Researcher: How does the starting design, a 64-residue minibinder, sit on its target, a DUF2262 domain-containing protein from Erysipelotrichaceae?

Target: MIKLNEIQAKYGEYLVDEEKLKDLLVKPKPKTVWDLKDGDEYWHISTINNNNYATWNGNAWDLAIRENGNAFLTYDEAKFELERRKCEAIMLKYGRRLFKYKQNNFFIKYDHRNDCIGIEYWIEIQYQGTIYFDSEELAQKAIDEIGEERLKKYVFRVEE

Starting binder: MSEEDKEYIDGVLSGLAEQIMRTQLKYALAPDGDSEEGQAQKQAEIDLLKEHATNAILRYLANN

Here is the predicted structure of the unmutated complex.
């Protein structure tokens, strides 16, 4: 795939049949959902957890879906994020987003050295925007319900 | 056809159904939606939605 400015540099003295040129043109794919333009395709997670195809039209629906972080450039990205959200919901079933200063704030971690899920806590130093538990037992309940393989894949994005 | 293929295609068709419903509602609520021009614009939008969904399915099947 070459850009038009490269064609001009190489073939600027040639004439082009405009109708045939139109058939050859390929719009650049958006790099992020913020690059979506009219007619571009994207995926989003529906209220009943379907991964729905859509075409961008710039209407209020499209804008709200993107603003809420619910627009994805590919089916696989939408499917992956849905699974991550399911894991997060179970973590919130037993946990909380609020960090409690001077209390035990347990959280789930991934130990790359030992390739395992673990539990740790902080009292005064907050790690970036994670889910905390009042006890190790509550964190373990979330781990048991989610499963270590799902946590590894969807929450920690560990590649195999 | 694999279960994964069925899920992908179901996502395209579910998305199409959703967008058609939104288009129908848009014109049902618009002041001039019942006019001859409004109905023609509604059908043009629906036809384009069908074309995009059809092309997405055909592209998927060609690559998988």
């Amino acid at each position: 795939m070459i850009k038009l400015n490269e064609i001009q540099a190489k073939y600027g003295e040639y004439l082009v049949d405009e109708e045939k040129l139109k058939d050859l043109l390929v719009k650049p794919k958006p790099k992020t959902v913020w690059d979506l333009k009219d007619g571009d395709e994207y995926w989003h997670i529906s209220t009943i957890n379907n991964n729905n195809y859509a075409t961008w039209n710039g209407n209020a629906w499209d804008l709200a879906i993107r603003e809420n972080g619910n627009a994805f450039l590919t089916y696989d990205e939408a499917k992956f994020e849905l699974e991550r959200r399911k894991c997060e919901a179970i973590m919130l079933k037993y946990g909380r987003r609020l960090f409690k200063y001077k209390q035990n704030n347990f959280f789930i971690k991934y130990d790359h050295r030992n390739d395992c899920i673990g539990i740790e806590y902080w009292i005064e130093i907050q790690y970036q925007g994670t889910i905390y538990f009042d006890s190790e037992e509550l964190a373990q309940k979330a781990i048991d319900e989610i499963g270590e393989e799902r946590l590894k894949k969807y929450v920690f994005r560990v590649e195999e | 056809m694999s279960e994964e293929d069925k899920e992908y295609i179901d996502g395209v068709l579910s998305g199409l159904a959703e967008q058609i419903m939104r288009t129908q509602l848009k014109y049902a609520l618009a002041p001039d939606g019942d006019s001859e021009e409004g109905q023609a614009q509604k059908q043009a939008e629906i036809d384009l939605l069908k074309e995009h969904a059809t092309n997405a399915i055909l592209r998927y099947l060609a690559n998988n």

Modeller: All structures and outcomes here are computed; no binder was made or tested. Along the binder's first helix, Glu7 forms a salt bridge with target Lys79, Tyr8 and Val12 cover the target's aromatic patch of Trp43, Tyr53 and Tyr75, and Gly11 hydrogen-bonds backbone to backbone with target Tyr53. Glu18 bonds to target His44 and Asn52, Gln19 meets target Ala54 and Thr55, and Arg22 rests against target Trp61. From the second helix, His52, Ala56 and Arg59 reach target Thr55, Tyr53 and Glu41, respectively.

Researcher: Is a variant with Gly11 to Phe and His52 to Gln likely to gain or lose affinity?

Modeller: Likely to lose a great deal. No reliable pose emerges. A ring may crowd Gly11's close backbone approach, though replacing His52 could also contribute.

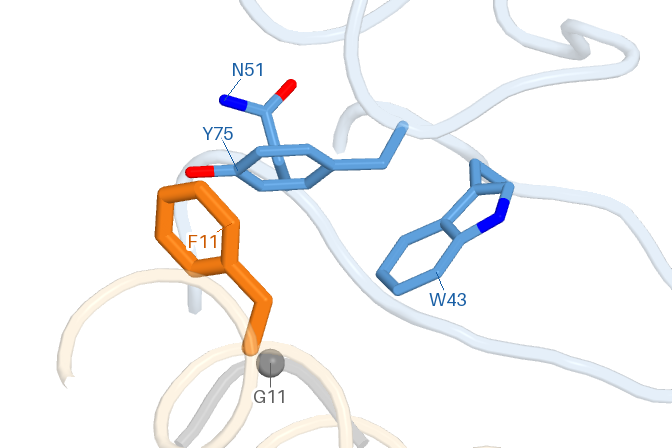
Gly11 to Phe is shown with the old residue gray, the new orange, and target Trp43, Asn51 and Tyr75 blue. Only one of the repeated predictions is pictured each time, with dashes for its possible hydrogen bonds; the discussion ignores those that don't recur across predictions.

Researcher: Do Tyr8 to Arg and Leu49 to Phe raise or lower affinity?

Modeller: They lower predicted affinity, leaving the pose uncertain. Tyr8 lies against target Trp43 and Tyr75, whereas Leu49 only grazes target Thr55, so lost aromatic packing is a plausible but unproven cause.

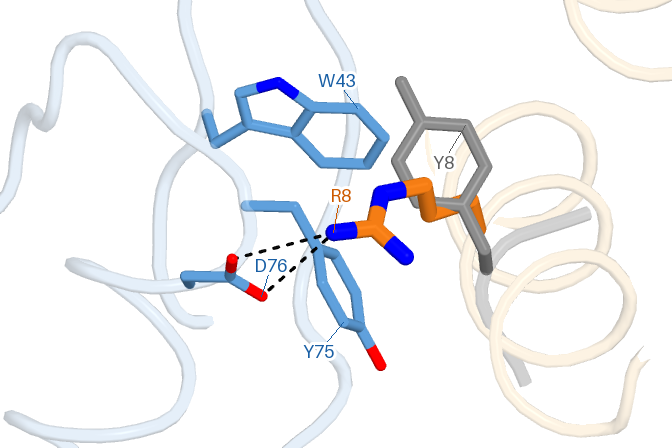
Tyr8 to Arg is shown with target Trp43, Tyr75 and Asp76.

Researcher: Were the binder to carry Gln19 to Tyr, how would it fare?

Modeller: Likely far worse, with no dependable placement. Glutamine fits against target Ala54 and hydrogen-bonds to the backbone of target Thr55, an arrangement a bulky ring probably cannot reproduce.

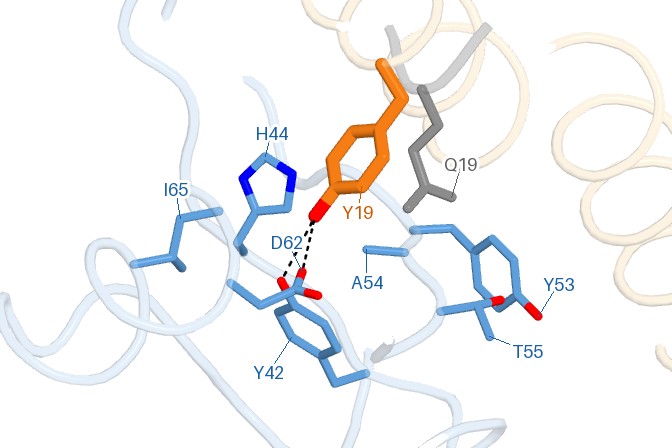
Gln19 to Tyr is shown with target residues including Ala54 and Thr55.

Researcher: Are Tyr8 to Lys and Arg22 to Gln likely to strengthen or weaken binding?

Modeller: Likely to weaken it. Gln22 retains target Trp61 and Lys8 retains target Tyr75, but binder positions 8 and 12 both lose target Trp43. New contacts from binder Glu7 and Tyr60 apparently cannot compensate.

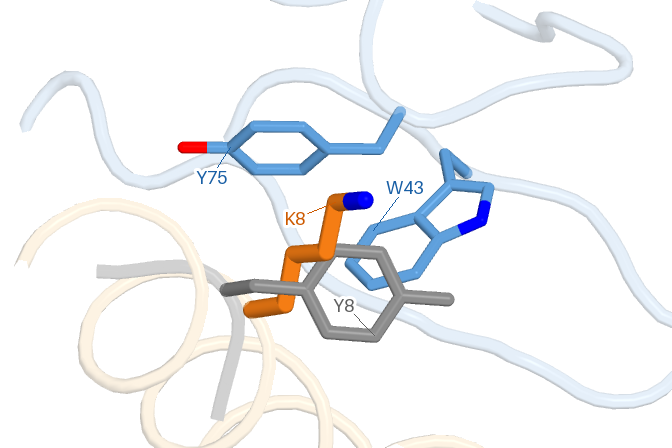
Tyr8 to Lys is shown with target Trp43 and Tyr75.

Researcher: Does pairing Arg22 to Gln with Ala56 to Pro gain or lose affinity?

Modeller: It gains predicted affinity, and this variant becomes the current lead. Gln22 still meets target Trp61, and Pro56 target Tyr53, while target Lys79 switches its salt bridge from binder Glu7 to Glu4. Proline's compact ring may suit the aromatic surface, but neither mutation can take sole credit.

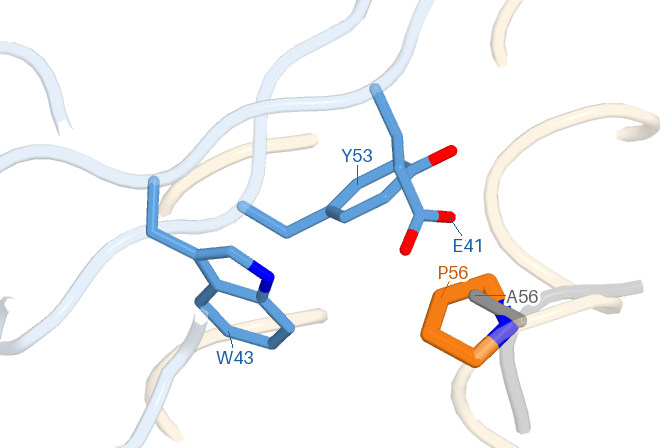
Ala56 to Pro is shown with target Glu41, Trp43 and Tyr53.

Researcher: How would that lead fare with Pro56 to Trp?

Modeller: Likely far worse, without a credible pose. The space proline occupies beside target Tyr53 probably cannot hold a large, rigid indole.

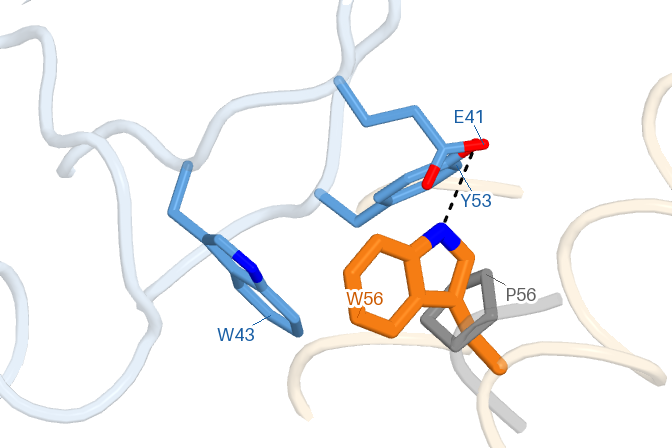
Pro56 to Trp is shown with target Glu41, Trp43 and Tyr53.

Researcher: Is affinity likely to rise or fall with Gly15 to Ala and His52 to Arg?

Modeller: Likely to fall sharply, and the pose is unresolved. In the current lead, Gly15 skims target Asn52 and Tyr53, while His52 touches target Thr55 and makes a backbone hydrogen bond to target Tyr53. Added bulk at either position could interfere.

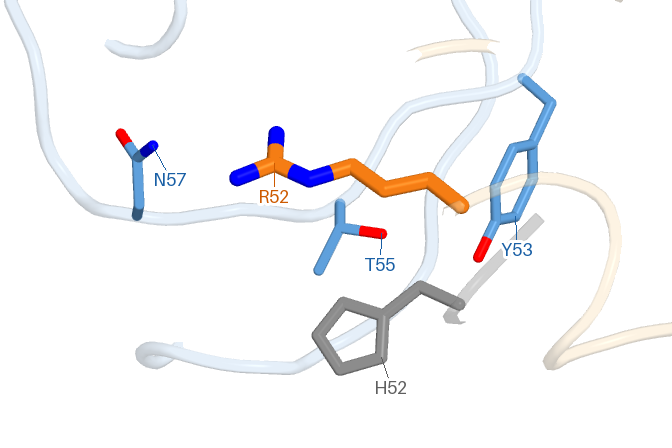
His52 to Arg is shown with target Tyr53, Thr55 and Asn57.

Researcher: Does Arg59 to Gly gain or lose affinity?

Modeller: It loses predicted affinity. The salt bridge to target Glu41 disappears with nothing replacing it, and glycine may also loosen the helix.

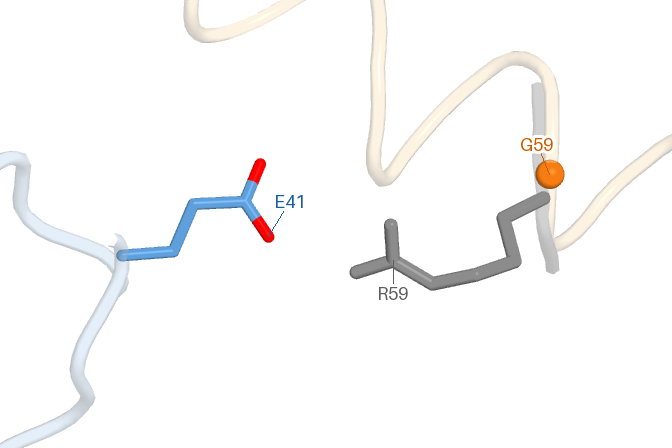
Arg59 to Gly is shown with target Glu41.

Researcher: Were the first helix to carry Ser14 to Thr, how would the binder compare?

Modeller: Likely worse than the current lead. It trades a hydrogen bond to target Asn50 for packing against target Asn52, suggesting the polar bond is worth more.

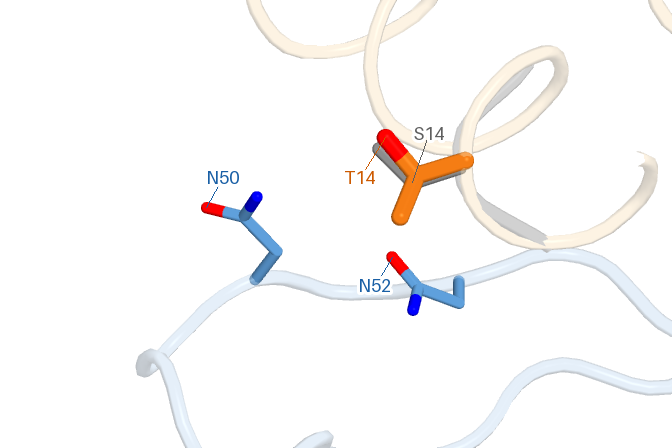
Ser14 to Thr is shown with target Asn50 and Asn52.

Researcher: Is His52 to Lys likely to gain or lose affinity?

Modeller: Likely neither; affinity probably holds. Lysine keeps the backbone bond to target Tyr53 and gives up contact with target Thr55 at little apparent cost. The current lead stays.

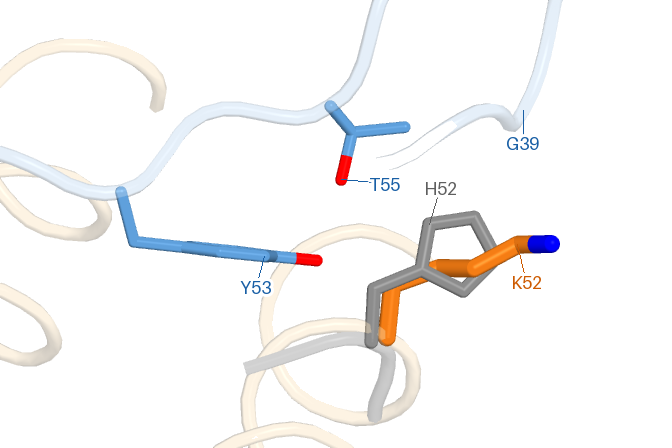
His52 to Lys is shown with target Gly39, Tyr53 and Thr55.

Researcher: Does binder Ala53 to Leu raise or lower affinity?

Modeller: It lowers predicted affinity greatly. Alanine only brushes target Tyr53; leucine makes no lasting contact, and binder Val12 loses that tyrosine too. The larger side chain may disturb how the helices sit together.

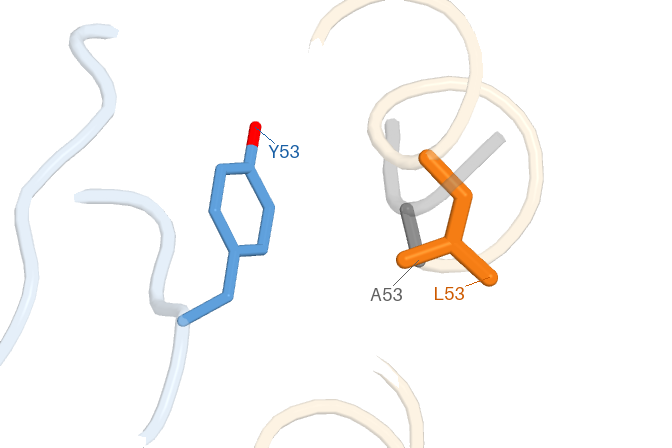
Ala53 to Leu is shown with target Tyr53.

Researcher: How would a variant with Gly11 to Tyr and Gln22 to Arg fare?

Modeller: Likely far worse, with no trustworthy pose. Arg22 sits against target Trp61 in the starting design, so suspicion falls on a ring obstructing Gly11's backbone bond.

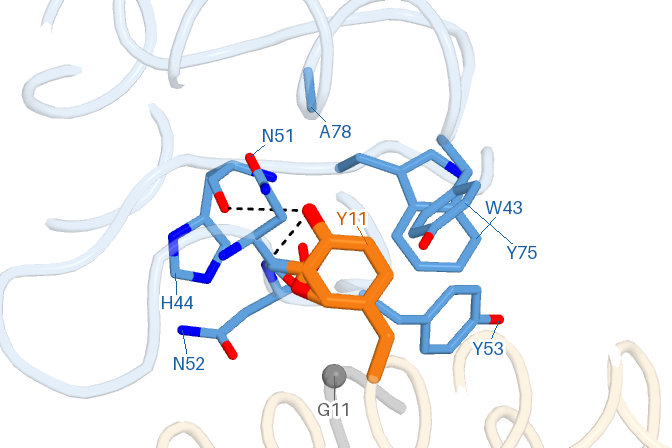
Gly11 to Tyr is shown with target residues including Trp43, Asn52 and Tyr53.

Researcher: Are Gln22 to Arg and Pro56 to Lys likely to strengthen or weaken binding?

Modeller: Likely to weaken it. Both positions keep their aromatic partners, and Lys56 adds a salt bridge to target Glu41. However, binder His52 loses its backbone bond, and binder Glu4 leaves target Lys79 and sits near the like-charged target Asp76. Those costs may outweigh the new bridge.

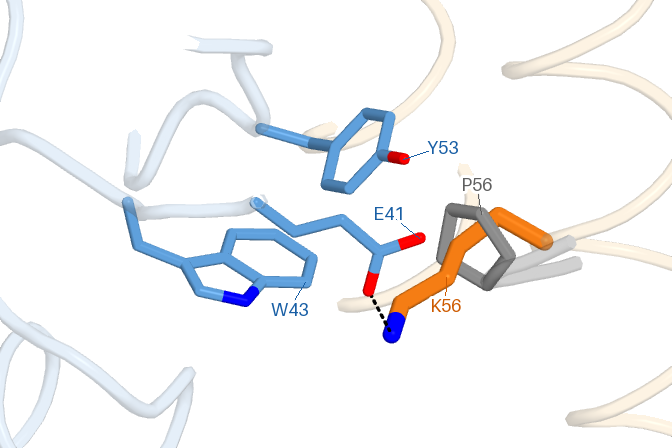
Pro56 to Lys is shown with target Glu41, Trp43 and Tyr53.

Researcher: Does combining Lys26 to Met with Lys50 to Glu gain or lose affinity?

Modeller: It gains predicted affinity, and both mutations join the current lead. Neither lysine holds the target steadily, nor does Glu50, but Met26 settles against target Trp61. Binder Gln19 and Pro56 add packing with target Thr55 and Trp43, respectively. Hydrophobic methionine plausibly suits the indole, though its effect is not isolated.

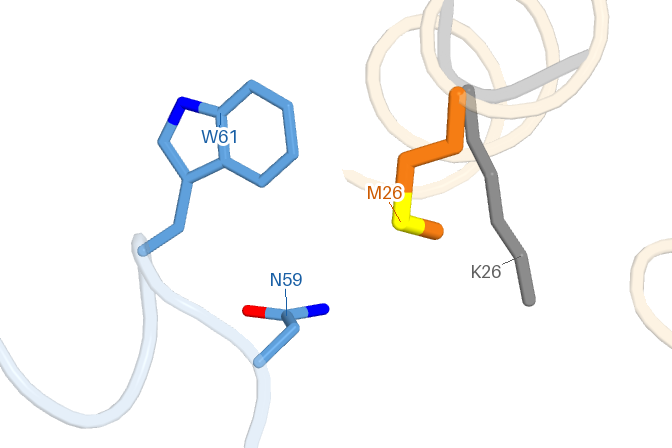
Lys26 to Met is shown with target Asn59 and Trp61.

Researcher: Were that lead to carry Gly11 to Tyr and His52 to Ile, how would it fare?

Modeller: Likely far worse, with no convincing placement. Both original residues make backbone bonds to target Tyr53, so either mutation could hurt, although every variant with a ring at position 11 has fared this way.

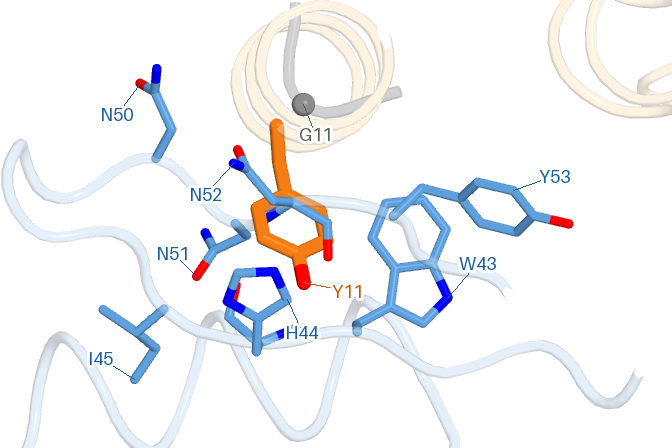
Gly11 to Tyr is laid onto the earlier design's pose, with target residues including Trp43, Asn52 and Tyr53.

Researcher: Is His52 to Arg alone likely to gain or lose affinity?

Modeller: Likely to gain, making this the current lead. Arginine keeps histidine's contacts and adds a hydrogen bond to target Thr55, which lysine lacked, although binder Gln19 loses its packing there. That bond may explain the gain. The result also implicates Gly15 to Ala in the earlier pairing, though the surrounding sequence has since changed.

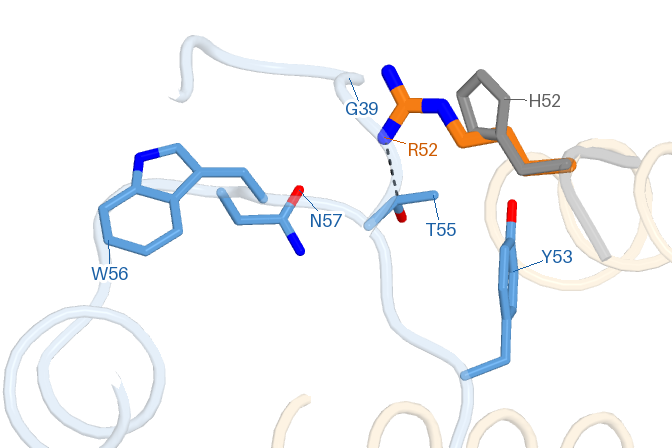
His52 to Arg is shown with target residues including Tyr53, Thr55 and Asn57.

Researcher: Does Tyr8 to Arg alone raise or lower affinity?

Modeller: It lowers predicted affinity greatly. Arg8 keeps target Tyr75 and pairs with target Asp76 but loses target Trp43, while binder Met26 leaves target Trp61. Target Lys79 switches back to binder Glu7, and binder Arg52 pairs with target Asp38. Extra salt bridges seem a poor substitute for packing against the tryptophans.

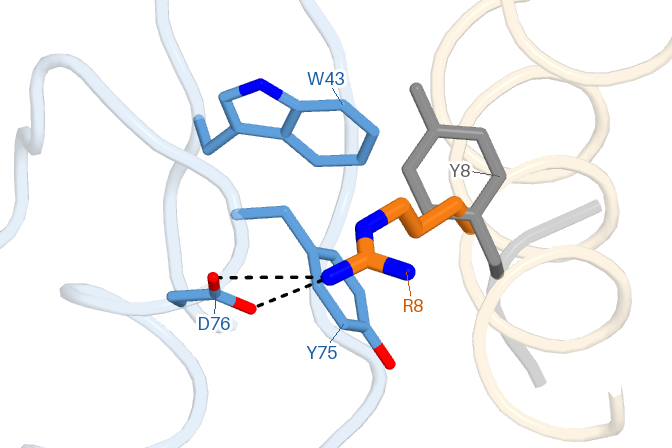
Tyr8 to Arg is shown with target Trp43, Tyr75 and Asp76.

Researcher: Which design comes out best overall?

Modeller: The one carrying Arg22 to Gln, Lys26 to Met, Lys50 to Glu, His52 to Arg and Ala56 to Pro. It is predicted to bind far better than the start, with a confidently modelled interface.

Final binder: MSEEDKEYIDGVLSGLAEQIMQTQLMYALAPDGDSEEGQAQKQAEIDLLEERATNPILRYLANN

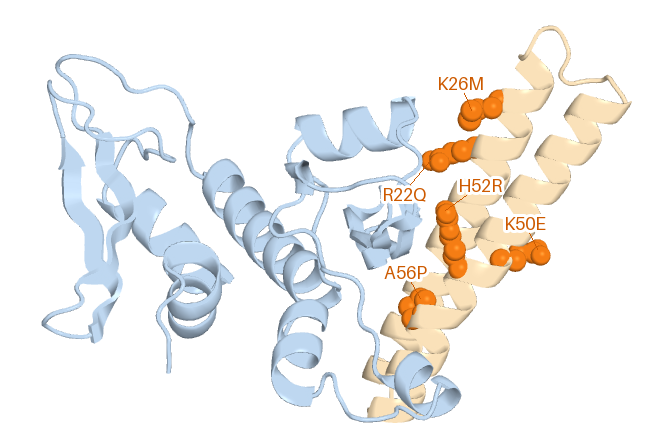
The final complex shows the target pale blue, the binder pale orange, and side chains differing from the start as orange spheres.

Researcher: What does this target want from a binder?

Modeller: The predictions favor covering its aromatic residues: an aromatic Tyr8 and compact Val12 and Pro56 over target Trp43, Tyr53 and Tyr75, with Gln22 and hydrophobic Leu25 and Met26 against target Trp61. They favor small binder residues where space appears tight: Gly11, Ala53 and probably Gly15.

Around that core, they favor hydrogen bonds from binder Ser14, Glu18, Gln19 and Arg52, and salt bridges from Glu4 to target Lys79 and Arg59 to target Glu41. They argue against large rings at binder positions 11, 19 and 56, extra bulk at 53, and trading Tyr8's packing for a positive charge.